# Shaping a minibinder against a MazG catalytic core domain

The surface in question is one face of a helix, plus the loops at either end, on the NTP pyrophosphohydrolase MazG putative catalytic core domain-containing protein from Rhodobacterales. Its designed partner is an 86-residue helical minibinder.

Target sequence: MGNLEELSEVAQKVSDVYAARFEIERDAVWHLAKLGEELGELQAAYLKLKGQGRSEAAPDELRRALEDEVADLFAQILLFARWEDIDVSQAVMRKWGQYLE

Starting binder: SLEVLEAYLIRLYEKFQNWQEDYKEYLEENKAKLKEAKKKGGKAKDEIAEAKDNIVILKAFIGNFKIQKKITKAMLALVRRKIRAQ

Folding the sequences together gives this model.
Amino acid sequence: MGNLEELSEVAQKVSDVYAARFEIERDAVWHLAKLGEELGELQAAYLKLKGQGRSEAAPDELRRALEDEVADLFAQILLFARWEDIDVSQAVMRKWGQYLE
Amino acid sequence: SLEVLEAYLIRLYEKFQNWQEDYKEYLEENKAKLKEAKKKGGKAKDEIAEAKDNIVILKAFIGNFKIQKKITKAMLALVRRKIRAQ
């Protein structure tokens, strides 16, 4: 399971532990709010990497931060898809795959 | 709990507020850079172009964070109504 399903399971397990610890109710509001938050973090990390924000971090630290925010946003997308019972692979192949004919 | 969600939304609103404030500061810095670069004339055409590009991008991100604040505030109002109905 070194594919999308494995990543989806990892994200869910981590989210379950966190939600249980902090008594988080993961309804539609929470999921949509997390997506907004992680997109904001990704945008901020990217601007810092391109020198359009204030930062004292080394260039390789900025690159790793960007990688982490990409992972965070992707994990939150996977969690929302699980919440709504969306098969991401099928949806991508249906919507995007059609353009490969 | 709904109370935990409310606390999270308050912190998220503050996060978007802080980002908006930071990027407004960066915007003013780039406007100042543009003004100084224009005084140098043709020798600084790359500096002028870079500052102009930065200004465009920063304005867009400020607008985005303003919209995200509005959405978060609406979510917060909804959650508070649900808490009062408990």

All structures here are computed, so every effect on binding is a prediction rather than a measurement. Each variant is built on, and compared with, the working design, meaning the best one so far. Changes are always in the binder, and target residues are labeled as such.

## 1. Tyr23→Asp and Asn64→Trp

Tyr23 sits in the binder's first helix and Asn64 in its second. Neither has assignable contacts, because the starting design cannot be placed reliably on the target. Predicted binding is improved, and both changes are kept.

Trp64 lies against target Gly36, Leu39 and Gln43, while Asp23 only grazes target Leu47. Glycine leaves room on a helix surface for a broad ring, which may suit tryptophan, although this variant cannot separate the two changes.

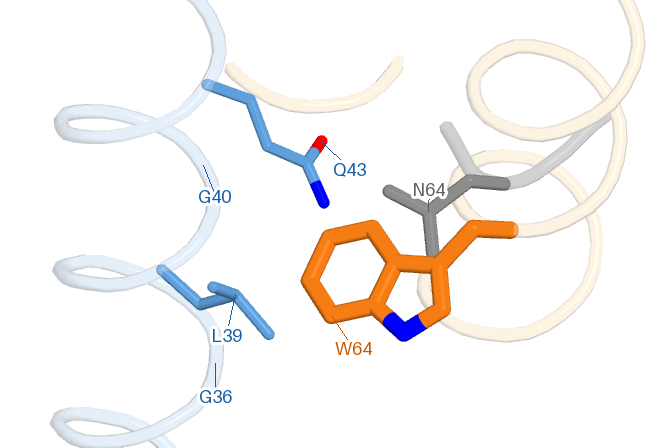
Asn64→Trp, with the old side chain gray, the new one orange, and target Gly36, Leu39, Gly40 and Gln43 blue. Dashes in these pictures mark polar contacts in a single prediction; the text goes by what most predictions agree on, which may be fewer bonds.

## 2. Tyr8→Ile and Asn30→Tyr

In the first helix, Tyr8 rests on target Trp30, Ala33, Lys34 and Glu37, hydrogen bonding to the last. Asn30 hydrogen bonds to target Gln52. The variant scores below the working design.

Ile8 touches target Ile24 instead, and Tyr30 leans on target Gln52. Both original hydrogen bonds disappear, and new contacts from Asn54 and Phe65 apparently do not compensate.

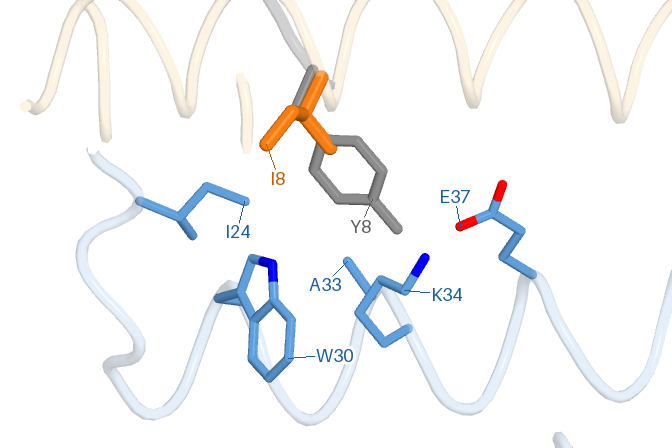
Tyr8→Ile beside target Ile24, Trp30, Ala33, Lys34 and Glu37.

## 3. Leu12→Lys and Phe61→Tyr

Leu12 contacts target Ala33 and Glu37, while Phe61, on the second helix, covers target Gln43 and Leu47. Predicted binding is sharply reduced.

No reliable binding mode remains. Burying a lysine charge or a tyrosine hydroxyl could be costly, and either change may be responsible.

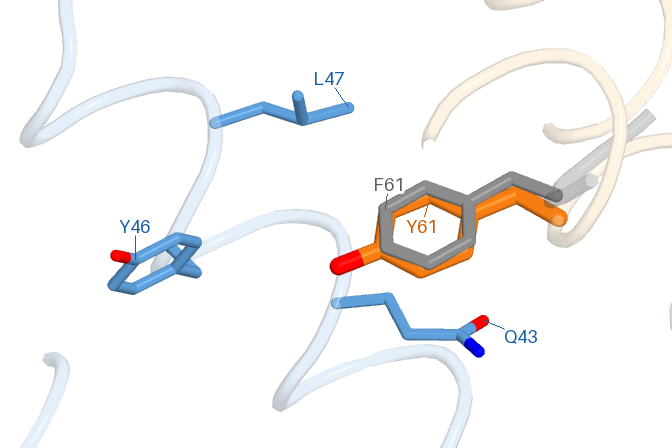
Phe61→Tyr with target Gln43, Tyr46 and Leu47.

## 4. Tyr8→Arg and Lys15→Leu

Tyr8 spans the patch from target Trp30 to Glu37, and Lys15 forms salt bridges with target Glu37 and Glu41. Predicted binding is reduced.

The binder's placement becomes uncertain. Leucine cannot pair with the glutamates, and an arginine two turns away probably replaces neither that charge pairing nor the aromatic ring.

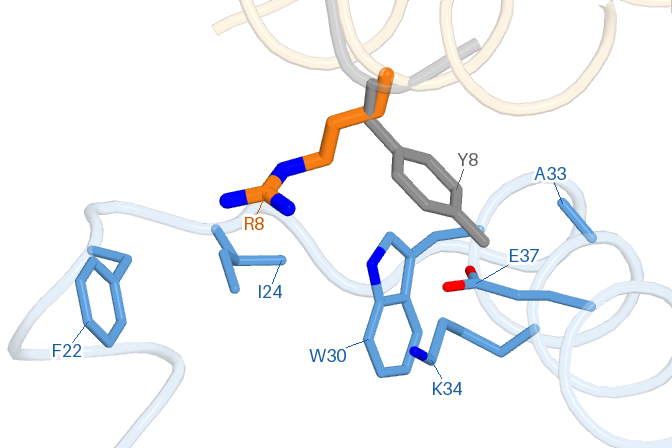
Tyr8→Arg among target Phe22, Ile24, Trp30, Ala33, Lys34 and Glu37.

## 5. Leu5→Ala and Leu9→Ile

Near the binder's N-terminus, Leu5 sits against target Val29 and Trp30, and Leu9 brushes target Val29 and Ala33. This pair scores below the working design.

Ala5 makes no lasting contact, and Ile9 only skims target Val29. Lost nonpolar packing, with nothing in its place, is a plausible cause.

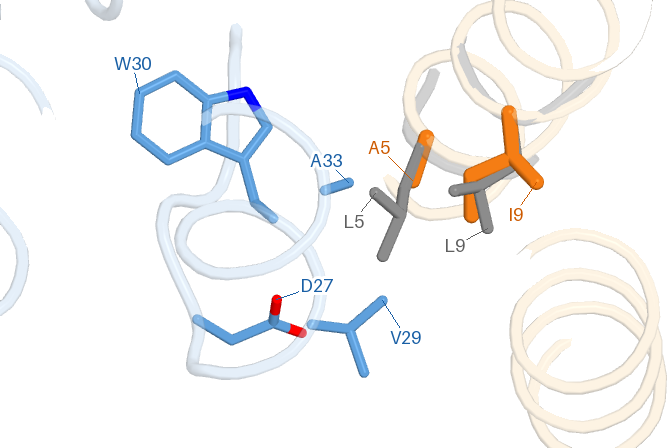
Leu5→Ala and Leu9→Ile near target Asp27, Val29, Trp30 and Ala33.

## 6. Leu9→Val and Leu12→Phe

Leu9 lightly touches target Val29 and Ala33, and Leu12, one turn along, meets target Ala33 and Glu37. The result scores far below the working design.

The model gives no dependable arrangement of the complex. Phenylalanine may be too bulky here, or valine, a poorer helix former, may unsettle the binder.

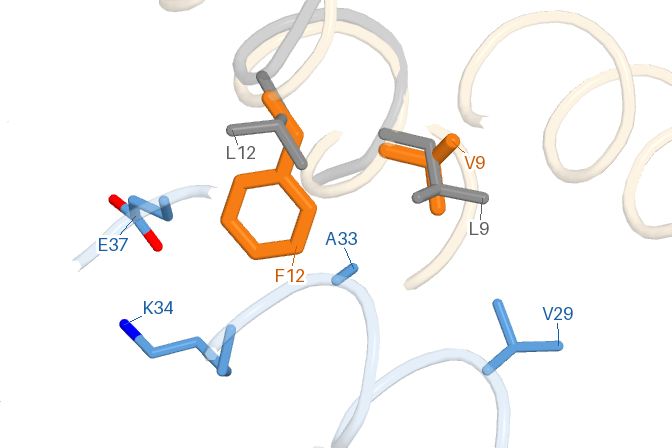
Leu12→Phe and Leu9→Val, overlaid on the earlier design's pose, with target Val29, Ala33, Lys34 and Glu37.

## 7. Phe65→Tyr

Phe65, in the second helix, lies over target Gly40. Predicted binding is greatly improved, and this becomes the working design.

Tyr65 hydrogen bonds to target Gln43, while Phe16 loses contact with target Glu37. The only chemical addition is a hydroxyl, so its pairing with the glutamine is the likely source of the gain.

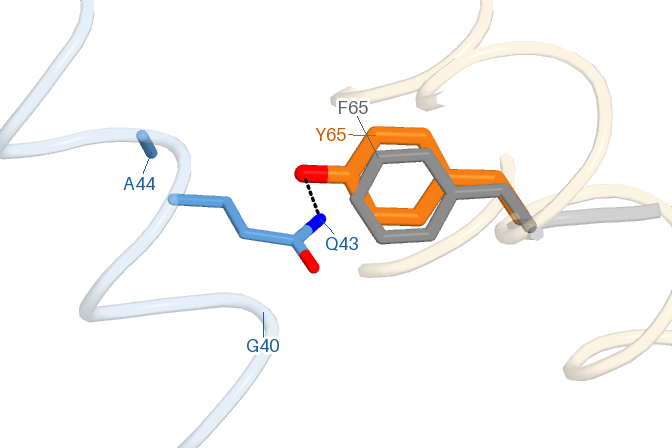
Phe65→Tyr with target Gly40, Gln43 and Ala44.

## 8. Trp19→Tyr and Tyr26→Phe

Along the first helix, Trp19 covers target Gly40, Glu41 and Ala44, and Tyr26 meets target Leu47, Gln52 and Gly53. With both replaced, predicted binding is reduced.

Tyr19 no longer reaches target Gly40, and Phe26 loses target Leu47. The smaller coverage seems to outweigh gains elsewhere, including a salt bridge from binder Glu25 to target Arg54.

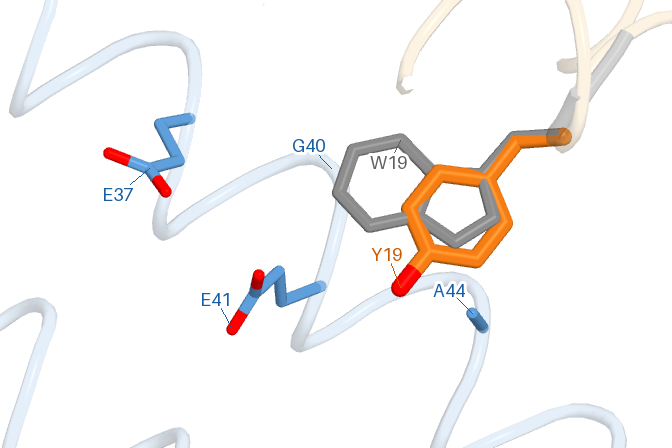
Trp19→Tyr against target Glu37, Gly40, Glu41 and Ala44.

## 9. Val4→Ala and Leu9→Lys

Val4 rests on the target loop at Glu23 and Ile24, while Leu9 sits just within reach of target Val29 and Ala33. Predicted binding is heavily reduced.

The binder no longer docks convincingly. Alanine may give up the loop contact, and lysine would bring charge to a nonpolar patch, but the two effects cannot be separated.

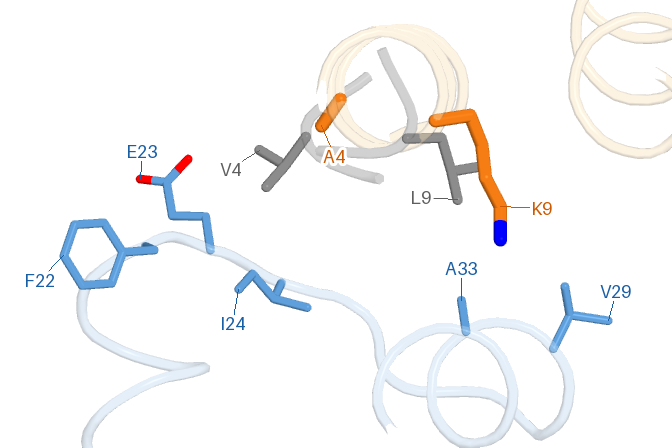
Val4→Ala and Leu9→Lys with target Phe22, Glu23, Ile24, Val29 and Ala33.

## 10. Leu5→Asn

Leu5 makes nonpolar contact with target Val29 and Trp30. The variant scores above the working design and replaces it.

Asn5 lies against target Glu25 and hydrogen bonds to its backbone, while Trp64 loses contact with target Gly36. Loops often leave backbone groups free, and a short amide that pairs with one appears more valuable here than leucine's packing.

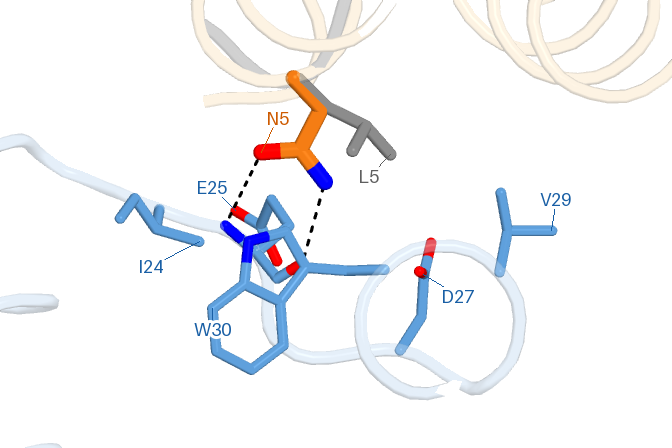
Leu5→Asn among target Ile24, Glu25, Asp27, Val29 and Trp30.

## 11. Leu9→Phe and Phe61→Leu

Leu9 grazes target Val29 and Ala33, and Phe61 presses on target Gln43 and Leu47. Predicted binding is reduced.

Phe9 engages its neighbors more fully and Leu61 keeps the same partners, but Leu12 loses target Ala33. The new ring may crowd Leu12, or leucine may fill position 61 less well.

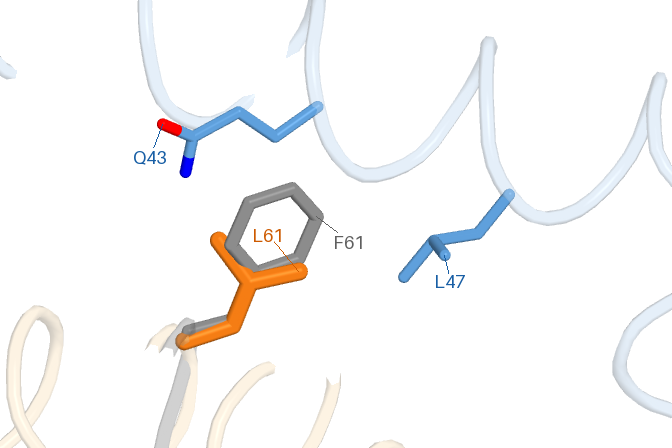
Phe61→Leu beside target Gln43 and Leu47.

## 12. Tyr26→Phe

Tyr26, which touches target Leu47, Gln52 and Gly53, now changes alone. Predicted binding is essentially unchanged, so tyrosine stays.

Phe26 keeps the loop contacts but loses target Leu47, and Trp64 regains target Gly36. The hydroxyl looks dispensable in this setting, which points toward Trp19→Tyr as the costly part of variant 8.

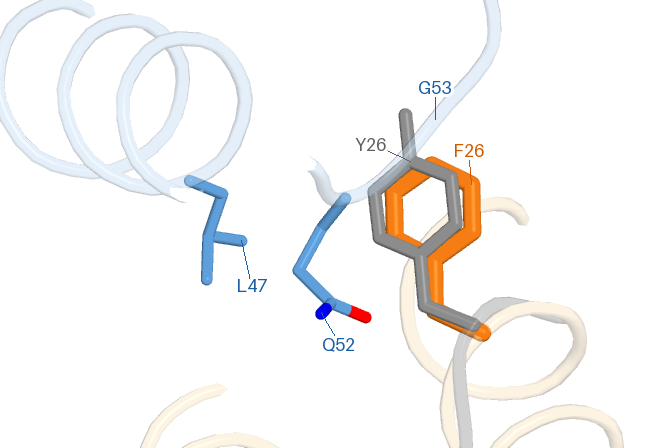
Tyr26→Phe with target Leu47, Gln52 and Gly53.

## 13. Asp23→Tyr

Asp23 hardly reaches target Leu47, and this change restores the starting residue. It scores below the working design.

Tyr23 settles onto target Leu47, while Tyr26 and Leu58 both lose their contact with it. The ring probably displaces more useful neighbors, suggesting that Asp23 helps by leaving them room.

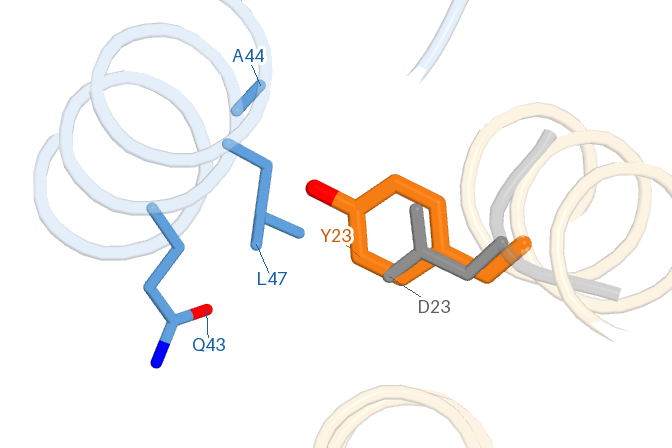
Asp23→Tyr near target Gln43, Ala44 and Leu47.

## 14. Asp23→Tyr and Tyr26→Phe

Asp23 skims target Leu47, while Tyr26 contacts both that leucine and the following loop. Changed together, they score far below the working design.

Tyr23 again takes target Leu47 from Leu58, and Phe26 holds only target Gln52 and Gly53. In addition, Phe16 loses target Gly36, and Tyr65 loses its hydrogen bond to target Gln43. A change that is neutral alone can apparently add to the damage once a neighbor disturbs the interface.

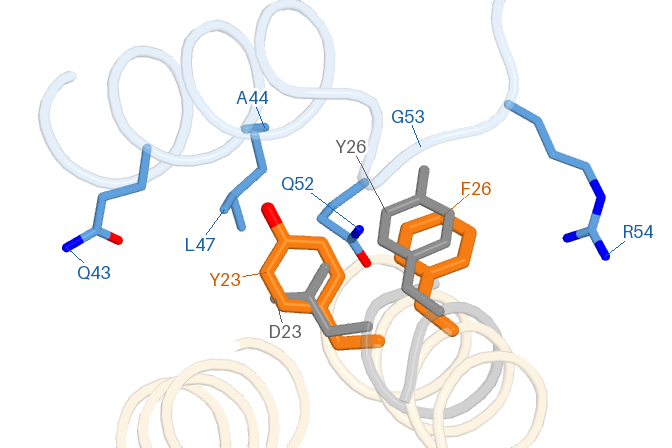
Tyr26→Phe and Asp23→Tyr with target Gln43, Ala44, Leu47, Gln52, Gly53 and Arg54.

## 15. Ile57→Leu and Met75→Phe

On the second helix, Ile57 has no consistent target contact, and Met75 lies on target Val29, Leu32 and Ala33. Predicted binding is improved, and both changes carry forward.

Phe75 covers the same nonpolar patch, and Leu57 just reaches target Leu47. A rigid ring may fill the patch better than flexible methionine, though leucine's preference for helices could also contribute.

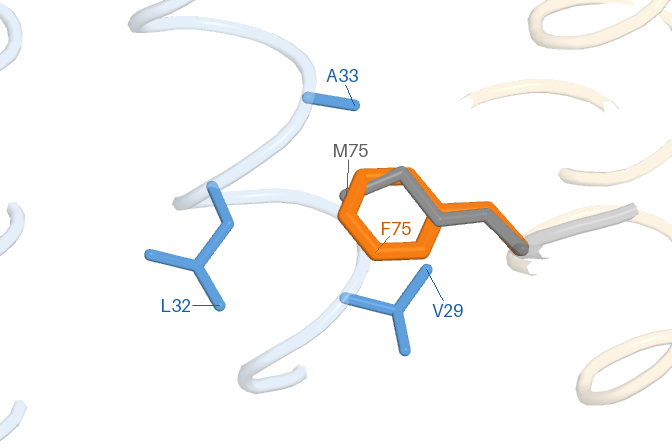
Met75→Phe against target Val29, Leu32 and Ala33.

## 16. Asn5→Tyr

Asn5 holds the backbone of target Glu25 through a hydrogen bond. With tyrosine there, predicted binding is reduced.

Tyr5 contacts target Asp27 and Trp30, hydrogen bonding to the former and to the backbone of the latter. These reasonable contacts do not explain the drop, though the link to target Glu25 may matter especially.

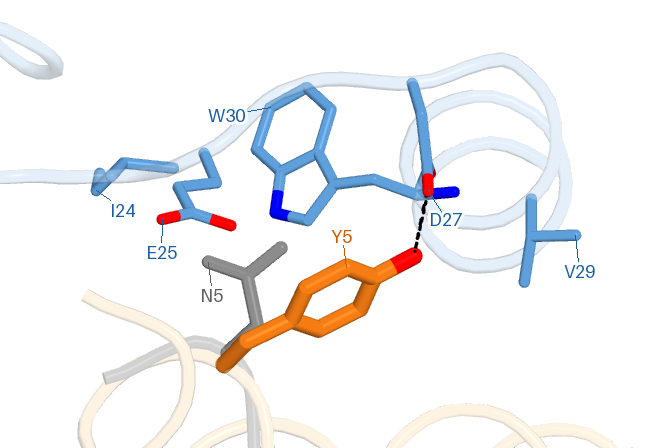
Asn5→Tyr among target Ile24, Glu25, Asp27, Val29 and Trp30.

## 17. Tyr26→Thr

The ring of Tyr26 spans target Leu47, Gln52 and Gly53. Predicted binding is about unchanged, and the working design stands.

Thr26 touches only target Gln52, which also gains packing and a hydrogen bond from Asn54. That may offset the missing ring.

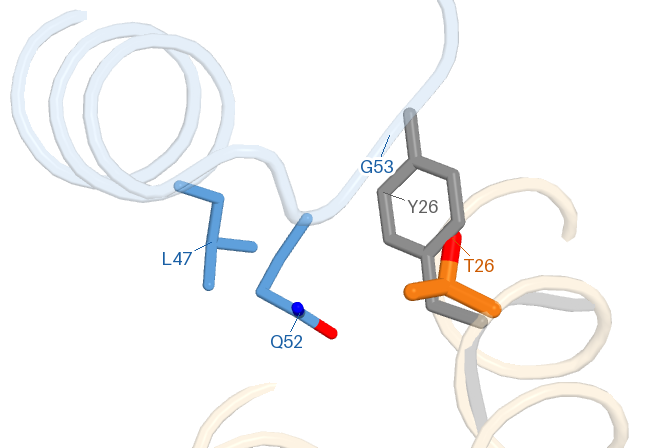
Tyr26→Thr beside target Leu47, Gln52 and Gly53.

## 18. Leu57→Ala and Leu58→Ile

Leu57 brushes target Leu47, and Leu58 sits firmly against it. The variant scores below the working design.

Ala57 has no persistent contact, Ile58 merely grazes target Gln52, and the bond from Tyr65 to target Gln43 disappears. Losing both leucines' contact may loosen the seating of the second helix.

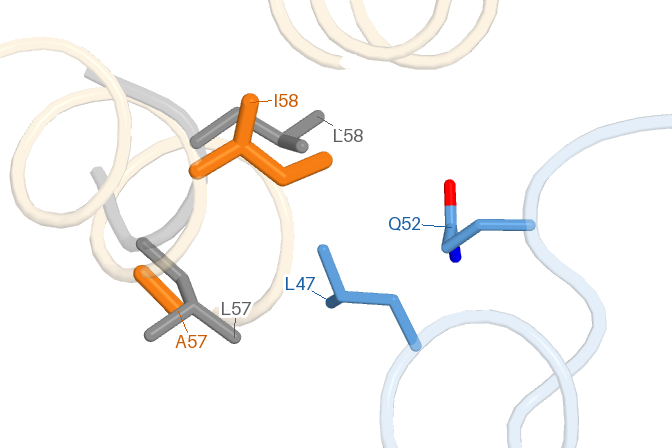
Leu58→Ile and Leu57→Ala with target Leu47 and Gln52.

## 19. Leu2→Asn

Leu2, at the start of the first helix, leans on target Glu25. Predicted binding is effectively unchanged, and leucine is retained.

Asn2 makes only glancing contact with that glutamate, so this peripheral packing probably contributes little.

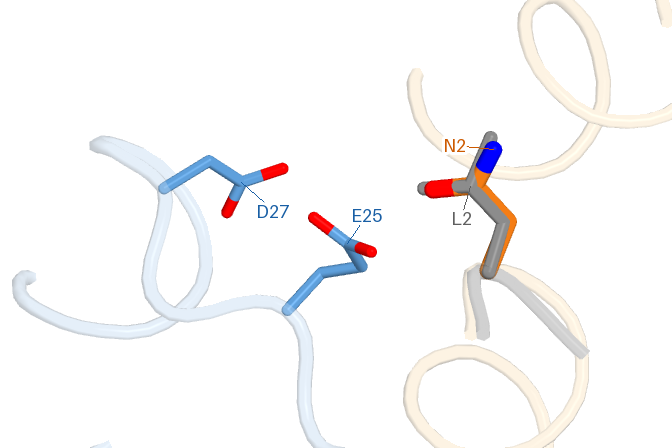
Leu2→Asn near target Glu25 and Asp27.

## What this target wants from a binder

The best design is variant 15, which carries Leu5→Asn, Tyr23→Asp, Ile57→Leu, Asn64→Trp, Phe65→Tyr and Met75→Phe. It scores far above the start, and its interface is predicted with confidence.

Final binder: SLEVNEAYLIRLYEKFQNWQEDDKEYLEENKAKLKEAKKKGGKAKDEIAEAKDNIVLLKAFIGWYKIQKKITKAFLALVRRKIRAQ

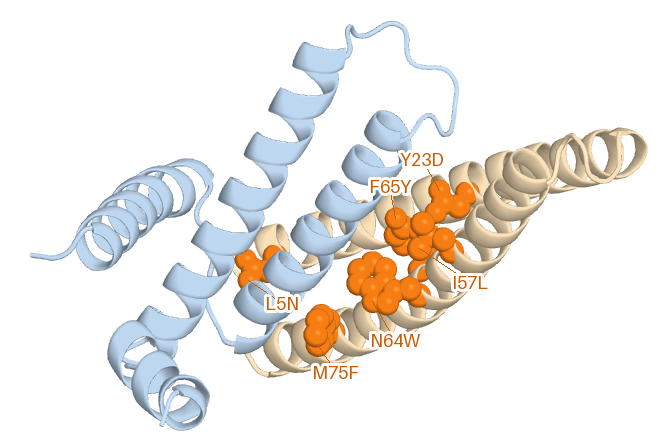
The final complex, with the target pale blue, the binder pale orange, and side chains that differ from the start as orange spheres.

Along the target helix, the predictions favor large nonpolar side chains over small residues. Phe16 covers target Gly36, Trp19 and Trp64 meet at target Gly40, and Leu12 and Phe75 share target Ala33. Leu58 and Phe61 hold target Leu47. Most of these are tested only in paired changes, and Phe16 not at all, so their individual weights are uncertain.

The clearest single gains are polar: tyrosine at 65 for target Gln43, and asparagine at 5 for the backbone of target Glu25. The predictions also favor keeping Tyr8 bonded to target Glu37 and a positive charge at 15 for target Glu37 and Glu41. At the edges, the model pairs Ser1, Asn30 and Lys82 with target Glu23, Gln52 and Asp27, respectively.

Positions 2 and 26 tolerate the single changes tried. The predictions disfavor tyrosine in place of Asn5 or Asp23, as well as pairs of changes that shrink Trp19, disturb Leu58, or replace Leu9 or Leu12. New contacts are a poor guide by themselves, so check what a larger side chain displaces as well as what it touches.